Learning from edits to a minibinder against a bacterial ribonuclease P protein

The target is the ribonuclease P protein component from Pseudomonadota, possibly a single domain of it: MGDQSPDVDQADHHFRDAYRLRKTDEYSSVFAFKRAIKGRYLIVHFRPNGGDTARLGVVVAKKLARRAVERNRIKRVVREGFRLQRGTLPALDMIVRLHRPLKDATRTSVHEDLSGLLRRLPG
The starting binder, a minibinder of 69 residues: QEGEIIEFNFNGPSGSDIRILLKFYKVIQALRSFLKKNPGSKYAEFAKKLLKEVQKASDEFMPEVYGVQ

In silico complex, binder last:
């Protein structure tokens, strides 16, 4: 791999790889810790990771948002909110999970819900 | 209550798939612990094969239920 000059698209790619939960075991480890903060539309499950930075997983069940476009829209809102706040978040592995059907949720409502939850994380 | 840190035990209907995922996780962790503690066991090769199969099943279950990336 050659050295790449960063730009917005390249930074977003590196951000995804470095700050994402990827493996099933990583998700399971967070769920098994059994600690969460519940919001209006979202639940944030979390676990201290012993590292230097927060990492994110996102779960939007098909039962709660049947269309892939809807699921992807919510995932993007969550990832963007995390990205914007990442530098101030404690070193937790977290899973942001939708727990209500999306038909009452707007992009703005989900963004506001996430922002409030992230501010309340321990650390 | 909203905004409070809670212990989430997944016992309700909405947690059923997570409970299944956690059952896979417990088996995987037990197999990993066995292999770490007993590298010379006559069961080590069987445990390695079983671990691969359970990991595969767990990985296949996760995307089908939650649409995880």
């Amino acid at each position: 791999m050659g050295d790449q000059s960063p730009d917005v698209d390249q930074a977003d790619h590196h951000f995804r790889d470095a700050y994402r939960l990827r493996k099933t075991d990583e998700y399971s480890s967070v769920f098994a810790f059994k600690r969460a903060i519940k919001g209006r539309y979202l639940i944030v499950h979390f676990r201290p990771n012993g590292g230097d930075t927060a990492r994110l997983g996102v779960v939007v069940a098909k039962k709660l948002a049947r269309r892939a476009v809807e699921r992807n829209r919510i995932k993007r809102v969550v990832r963007e909110g995390f990205r914007l706040q990442r530098g101030t978040l404690p070193a937790l592995d977290m899973i942001v999970r939708l727990h209500r059907p999306l038909k009452d949720a707007t992009r703005t409502s989900v963004h506001e819900d996430l922002s409030g939850l992230l501010r309340r994380l321990p650390g | 209550q909203e905004g409070e840190i809670i212990e989430f035990n997944f016992n309700g209907p909405s947690g059923s798939d997570i409970r299944i995922l956690l059952k896979f996780y417990k088996v995987i962790q037990a197999l990993r612990s066995f292999l770490k503690k007993n590298p010379g066991s006559k069961y080590a090769e069987f445990a390695k094969k079983l671990l691969k199969e359970v990991q595969k099943a767990s990985d296949e279950f996760m995307p089908e239920v939650y649409g995880v990336q």

Everything said here about structure and binding is computed by models, not measured, and should not be taken as experimental fact.

Let's begin with the starting design as the running best. What's the predicted binding outcome of L22H/Y25M? A large reduction, so the starting design stays. Both residues sit on the binder's second helix. L22 packs against the target's S28, F31 and A32, and Y25 lies against S28, S29 and A32. In the variant, neither new side chain can be placed with confidence, so there are no new contacts to compare. Perhaps polar histidine suits the greasy F31 and A32 less well than leucine does, but the two edits came together and their shares can't be separated.

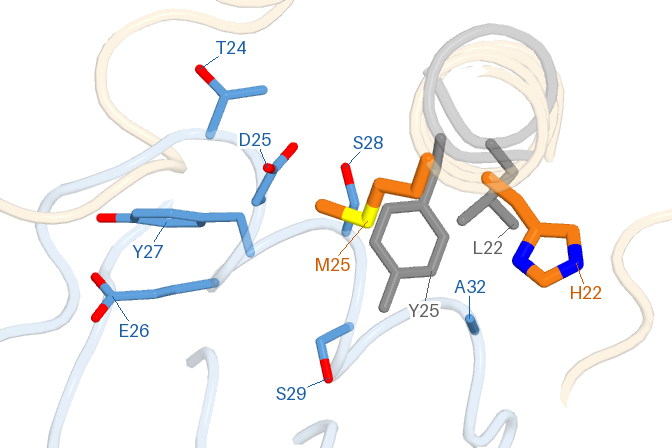
The edits Y25M and L22H, laid onto the earlier design's pose, with the old side chains in gray, the new ones in orange and target residues T24, D25, E26, Y27, S28, S29 and A32 in blue. Only one of the repeated predictions is pictured each time, with dashes for its possible hydrogen bonds; the description keeps to bonds found in a majority of the models.

How would you characterise the impact of F8L/Y25F on the bound state? It is strongly destabilised, by prediction, and the running best is unchanged. F8, on the first helix, packs on the target's A36, I43 and H45. L8 keeps the backbone hydrogen bond to K34 but touches only A36. F25 leaves the serines and A32 for T24 and Y27. The whole pose shifts too: binder R32 loses its salt bridge with D25, D59 its hydrogen bond to T24, and L22 its packing on A32. Leucine is smaller than phenylalanine and not aromatic, which may explain the lost contacts around position 8. The wider shift can't be pinned on either edit.

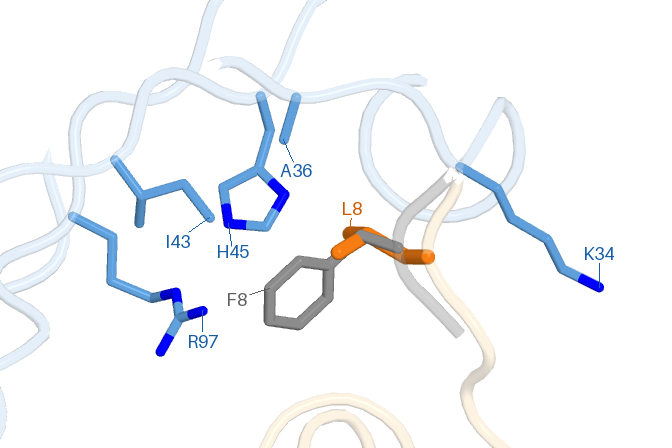
The edit F8L, with target residues K34, A36, I43, H45 and R97.

Up, down, or flat: predicted binding after N9L? Up, and L9 is carried forward. Here is a puzzle for you, because neither N9 nor L9, on the first helix, has a steady contact with the target. Elsewhere, binder Q55 gains a hydrogen bond to D25, and a backbone hydrogen bond to K75 passes from G67 to V68. Those are small rearrangements far from the edit in sequence, and the contacts don't really explain the gain. Since this edit was made alone, though, the predicted improvement does belong to it.

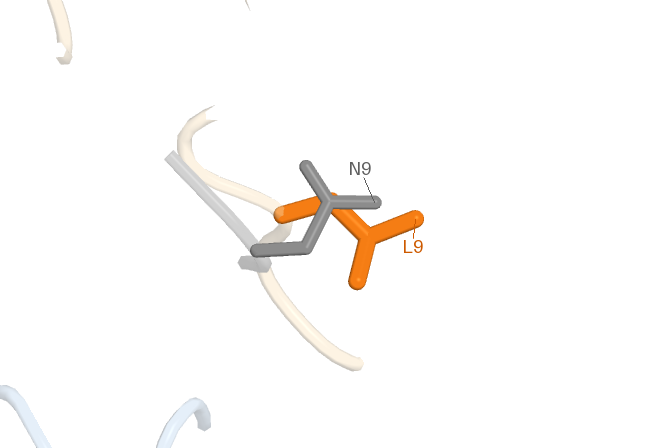
The edit N9L, where no target residue is close enough to be drawn.

Tell me what D59S does to affinity for the target. It lowers it greatly, the model says, so D59 stays. This aspartate, on the third helix, makes a hydrogen bond to the target's T24. S59 is only just within reach of T24, and the bond is gone. A likely reason is that serine is shorter and carries no charge. Far from the edit, G3 loses its backbone pairing with K38, and I5 loses its packing on I37 and P122, while G67 regains a backbone hydrogen bond to K75. This is a single edit, so the predicted loss is its own, even if some of the changes are remote.

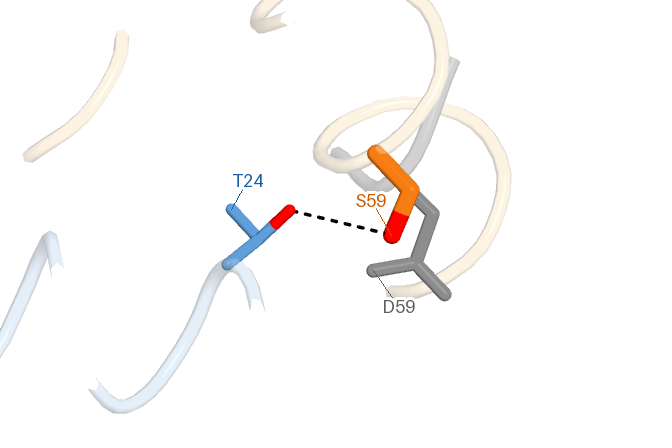
The edit D59S, with target residue T24.

Tell me whether E4L/G15Y/Q69P leaves the binder binding the target better or worse than the running best. Worse, by prediction, and none of the three is kept. L4 sits where E4 did, at the margin of A36 and I37. Y15, at the start of the second helix, finds new packing on R97, where G15 touched nothing. At the tail, Q69 makes a backbone hydrogen bond to the target's R20; P69 loses it and lies only loosely near K75 and R79. I5 picks up R35, but G3 loses its backbone pairing with K38. The lost backbone bonds may outweigh the new packing, though no single edit can be blamed.

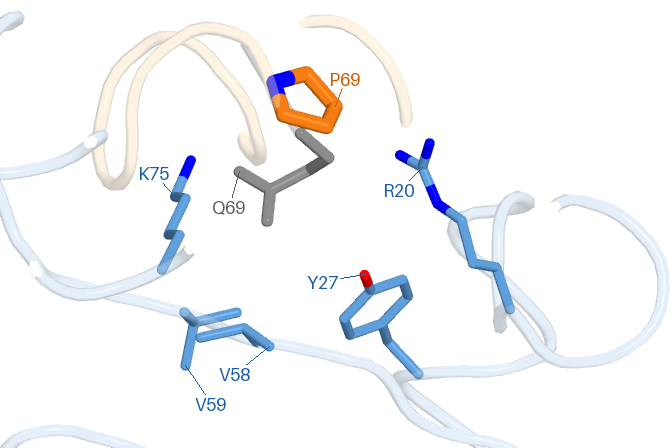
The edit Q69P, with target residues R20, Y27, V58, V59 and K75.

What's the predicted binding outcome of F10Y/D17E/L21V? A large reduction, and the running best stands. F10 packs on the target's F31 and H45, whereas Y10 moves over to K34. D17 holds a salt bridge with K63 that E17 fails to keep, although both are acidic. L21 sits on F31, while the smaller V21 reaches S28 instead. Around them, the backbone bonds from G3 to K38 and F8 to K34 disappear, as does I5's packing on I37. Two side chains leave F31 at once, so loss of greasy contact there is a reasonable suspicion, but the edits aren't separated.

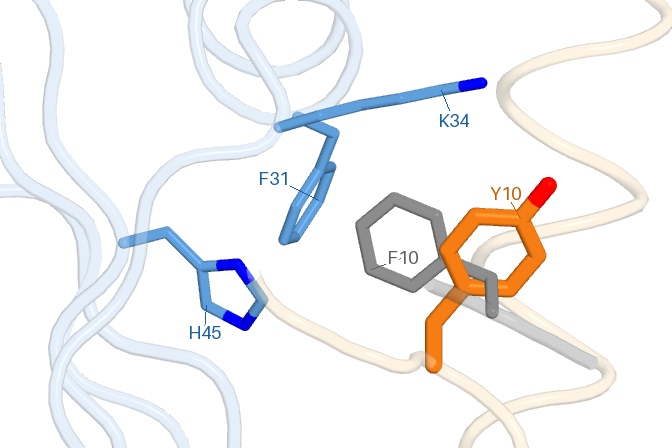
The edit F10Y, with target residues F31, K34 and H45.

How would you characterise the impact of G3I/G12E/S14D on the bound state? It is stabilised, by prediction, and all three edits are carried forward. I3 gives up G3's backbone pairing with K38 and merely skims A36 and I37. In the loop between the first two helices, G12 had no steady contact, while E12 forms a salt bridge with K38 and packs on I43, R97 and H99. S14 had a backbone hydrogen bond to R97; D14 has a salt bridge with R97 and packs on A61. P13, between them, now bonds through its backbone to K63 and packs on L64. I6 loses its backbone pairing with A36 but packs on K34, and I5 loses I37 and P122. Acidic side chains facing basic K38 and R97 probably help, though the trio is untested one by one.

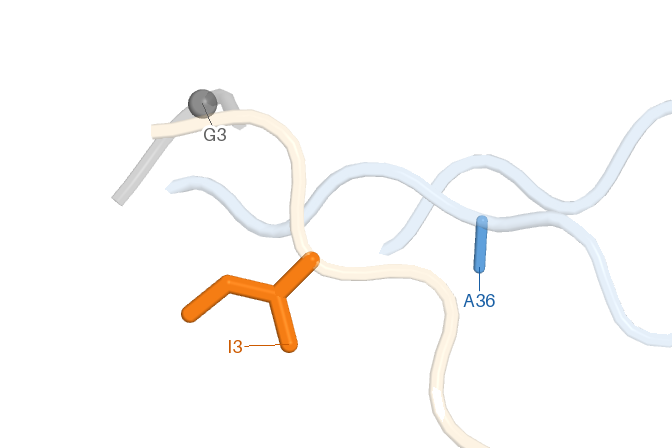
The edit G3I, with the old binder laid onto the new pose and target residue A36.

Up, down, or flat: predicted binding after I6E/F8V? Up, and both edits join the running best. I6 was packing on K34, and E6 has no steady contact at all. F8, by now only grazing K38, becomes V8, which packs on H45. Nearby, E2 gains a salt bridge with R35, and I3 gains both backbone pairing with A36 and packing on K38. E12 loses its salt bridge with K38 and its packing on R97. The firmer hold of E2 and I3 on this edge of the target may account for the gain, but which edit brings it about is unclear.

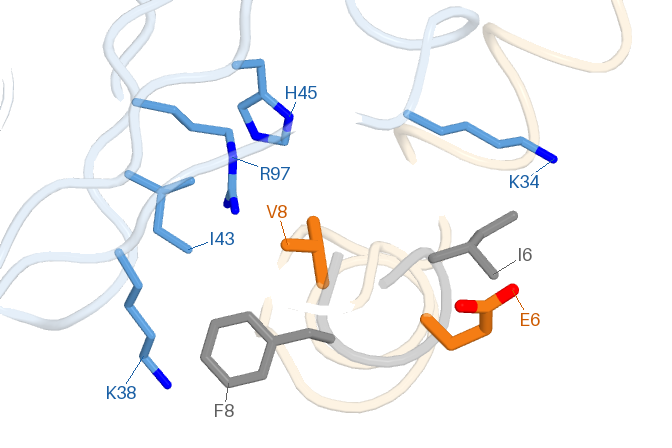
The edits F8V and I6E, with target residues K34, K38, I43, H45 and R97.

Tell me what V8Y/R32H does to affinity for the target. The prediction is that it lowers it greatly, so V8 and R32 stay. Y8 still packs on H45 and even adds a backbone hydrogen bond to R97. H32, on the second helix, has no steady contact, where R32 had a salt bridge with D25. E12 packs on I43 and R97 but loses its salt bridge with R97. Histidine is mostly uncharged at neutral pH, so it is a weaker partner for D25 than arginine, and that may be part of the trouble. The larger side chain at position 8 could also contribute.

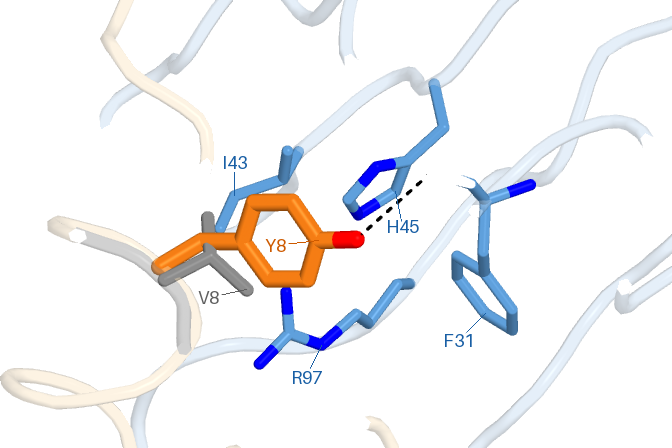
The edit V8Y, with target residues F31, I43, H45 and R97.

Tell me whether I3V/Y25A/D59L leaves the binder binding the target better or worse than the running best. Far worse, by prediction, and nothing is kept. In the running best, I3 pairs through its backbone with A36 and packs on A36 and K38, Y25 packs on D25, S28, S29 and A32, and D59 bonds to T24. None of the three replacements can be placed with confidence. Alanine has no ring to cover what Y25 covers, and that may matter, but the edits came as a set.

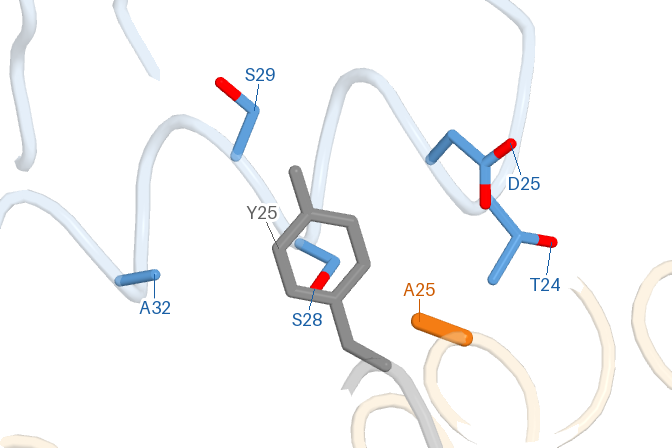
The edit Y25A, with target residues T24, D25, S28, S29 and A32.

What's the predicted binding outcome of I3W/Y25S/D59Q? A large reduction, and the running best stays as it was. W3 has no steady contact, S25 only just meets S28, and Q59 comes near T24 without bonding to it. E12 swaps its salt bridge with R97 for one with K38 and adds a hydrogen bond to H99; V8 moves from H45 to I43; P63 loses a backbone bond to K62. Small, polar serine can't replace the broad face of a tyrosine, which fits the loss at position 25. Again, the shares are unknown.

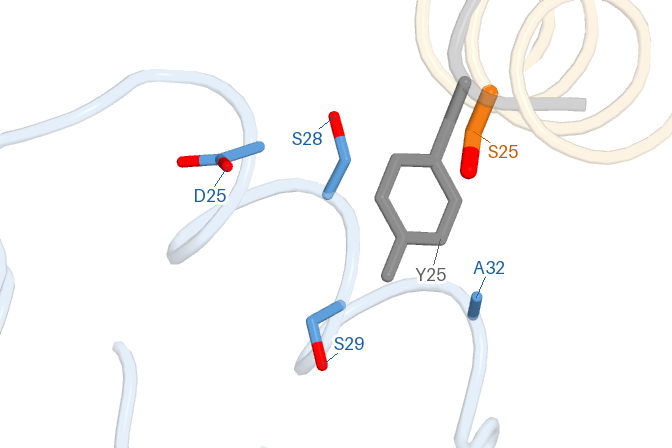
The edit Y25S, with target residues D25, S28, S29 and A32.

How would you characterise the impact of P13W on the bound state? It is strongly destabilised, by prediction, and P13 remains. This loop proline has a backbone hydrogen bond to K63 and packs on L64. W13 gives up both and packs on H45 instead. The pose shifts, I3 loses its backbone pairing with A36 and its packing on A36 and K38, and L21 gains F31. Tryptophan is far bulkier than proline, so it may not fit without moving the binder. This edit stands alone, so the predicted loss is its own.

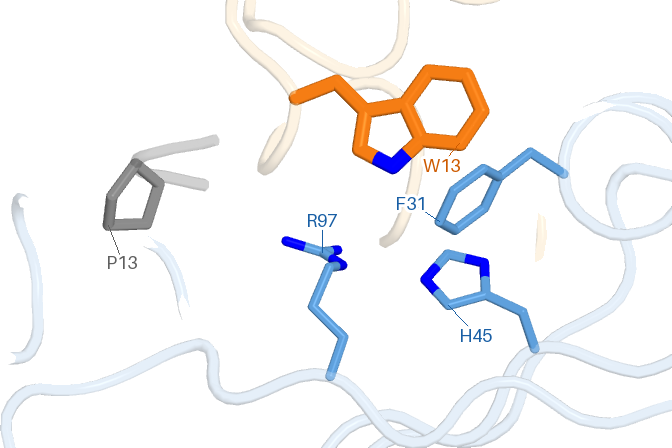
The edit P13W, with the old binder laid onto the new pose and target residues F31, H45 and R97.

Up, down, or flat: predicted binding after I5T/V8Q/R32K? Down, so the running best holds. T5 loses I5's packing on K34, and Q8 loses V8's packing on H45. K32 keeps the salt bridge with D25, as its positive charge would suggest. E6 gains a salt bridge with K34, and L9 gains packing on K34 and a backbone bond to R97, yet E12 loses its salt bridge with R97 and D14 its packing there. Trading two greasy side chains for polar ones is the likelier source of the trouble.

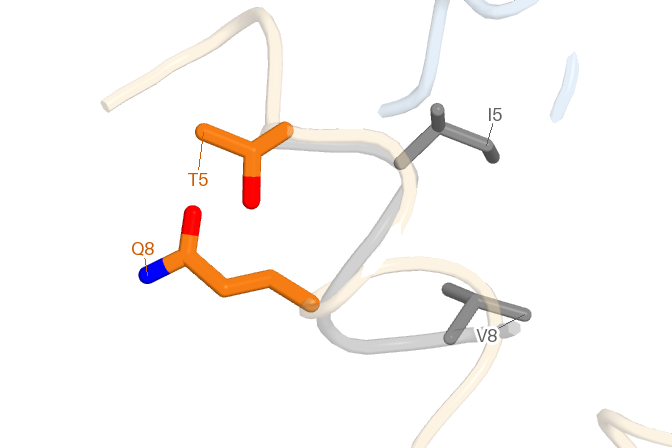
The edits V8Q and I5T, with the old binder laid onto the new pose and no target residue close enough to be drawn.

Tell me what E12G does to affinity for the target. It lowers it greatly, according to the model, and E12 stays. E12 has a salt bridge with R97 and packs on H99; G12 is left just brushing H99. I3 also loses its pairing with A36 and its packing on A36 and K38, while L9 gains a backbone bond to R97. Glycine has no side chain to offer a basic residue, which plausibly accounts for the local loss.

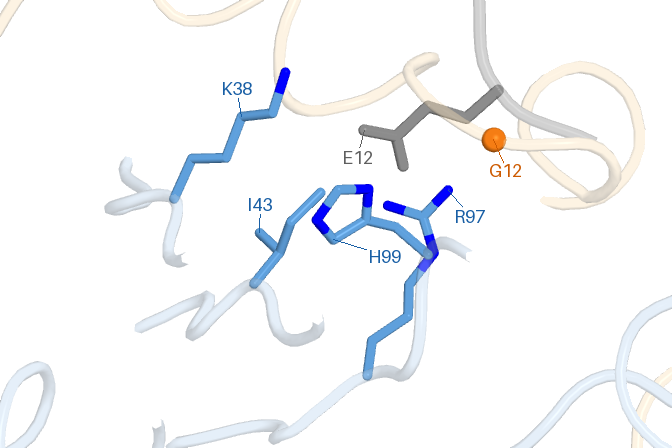
The edit E12G, with target residues K38, I43, R97 and H99.

Tell me whether E12D leaves the binder binding the target better or worse than the running best. Worse, by prediction, so E12 is kept once more. You might have expected otherwise, since D12 has salt bridges with both K38 and R97. What it loses is the packing on H99, and elsewhere Y66 lets go of V60. Aspartate is shorter than glutamate, which may be why H99 is no longer covered.

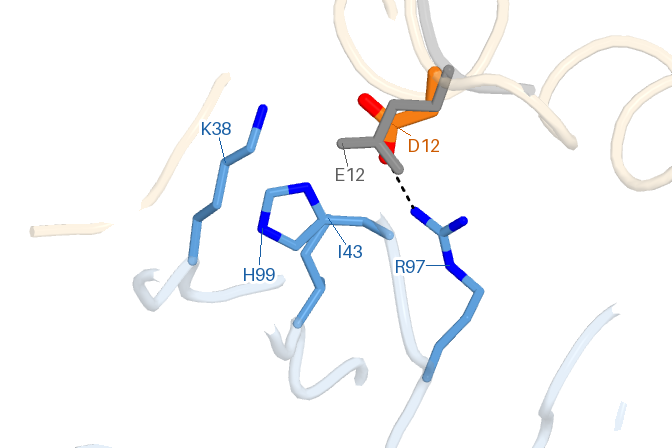
The edit E12D, with target residues K38, I43, R97 and H99.

What's the predicted binding outcome of V8Q/D59S? A reduction, and neither edit is kept. Q8 loses the packing on H45, and S59 loses the hydrogen bond to T24, coming only close to it. E6 gains packing and a salt bridge with K34, and L9 a backbone bond to R97. Against that, I5 leaves K34, E12 loses its salt bridge with R97, and D14 its packing on R97. Polar glutamine may suit the spot beside H45 less well than valine, but D59S is in play as well.

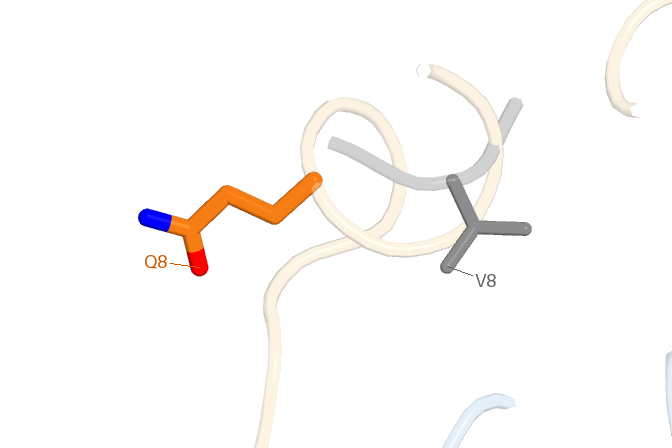
The edit V8Q, with the old binder laid onto the new pose and no target residue close enough to be drawn.

So the overall best is the design that took in N9L, then G3I/G12E/S14D, then I6E/F8V, and it is predicted to bind far better than the start: QEIEIEEVLFNEPDGSDIRILLKFYKVIQALRSFLKKNPGSKYAEFAKKLLKEVQKASDEFMPEVYGVQ

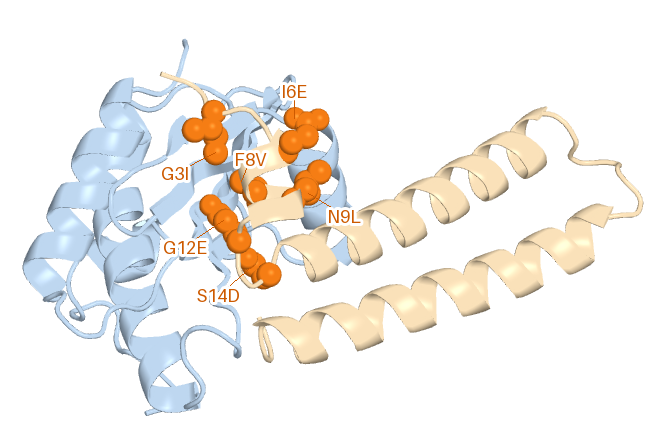
The whole final complex, with the target in pale blue, the binder in pale orange and the side chains that differ from the start as orange spheres.

What, then, does this target want from a binder? Much of its surface here is basic, and the predictions favor acidic side chains facing it: E2 toward R35, E12 and D14 toward R97, D17 toward K63. Position 12 is the best tested of these. Glycine there costs a lot and aspartate costs less, so both charge and length seem to count. Where the target is acidic, at D25, a positive charge at position 32 is favored: lysine keeps the salt bridge and histidine does not, though both were tried only alongside other edits.

On the second helix, keep L22 and Y25 against S28, S29, F31 and A32. Methionine, phenylalanine, alanine and serine at position 25 all came with large predicted losses, always in company, so the case for tyrosine is strong but not isolated. On the third helix, keep D59 for T24; serine alone was enough for a large predicted loss.

In the first stretch, the predictions favor I3 along A36 and K38, I5 on K34 and a modest greasy V8 beside H45, with the caution that these rest on combined edits. L9 helps for reasons the contacts don't show. Leave P13 alone, since a bulky tryptophan there is predicted to upset the pose. And be wary of counting contacts: several variants gained a salt bridge or a backbone bond and were still predicted to bind worse.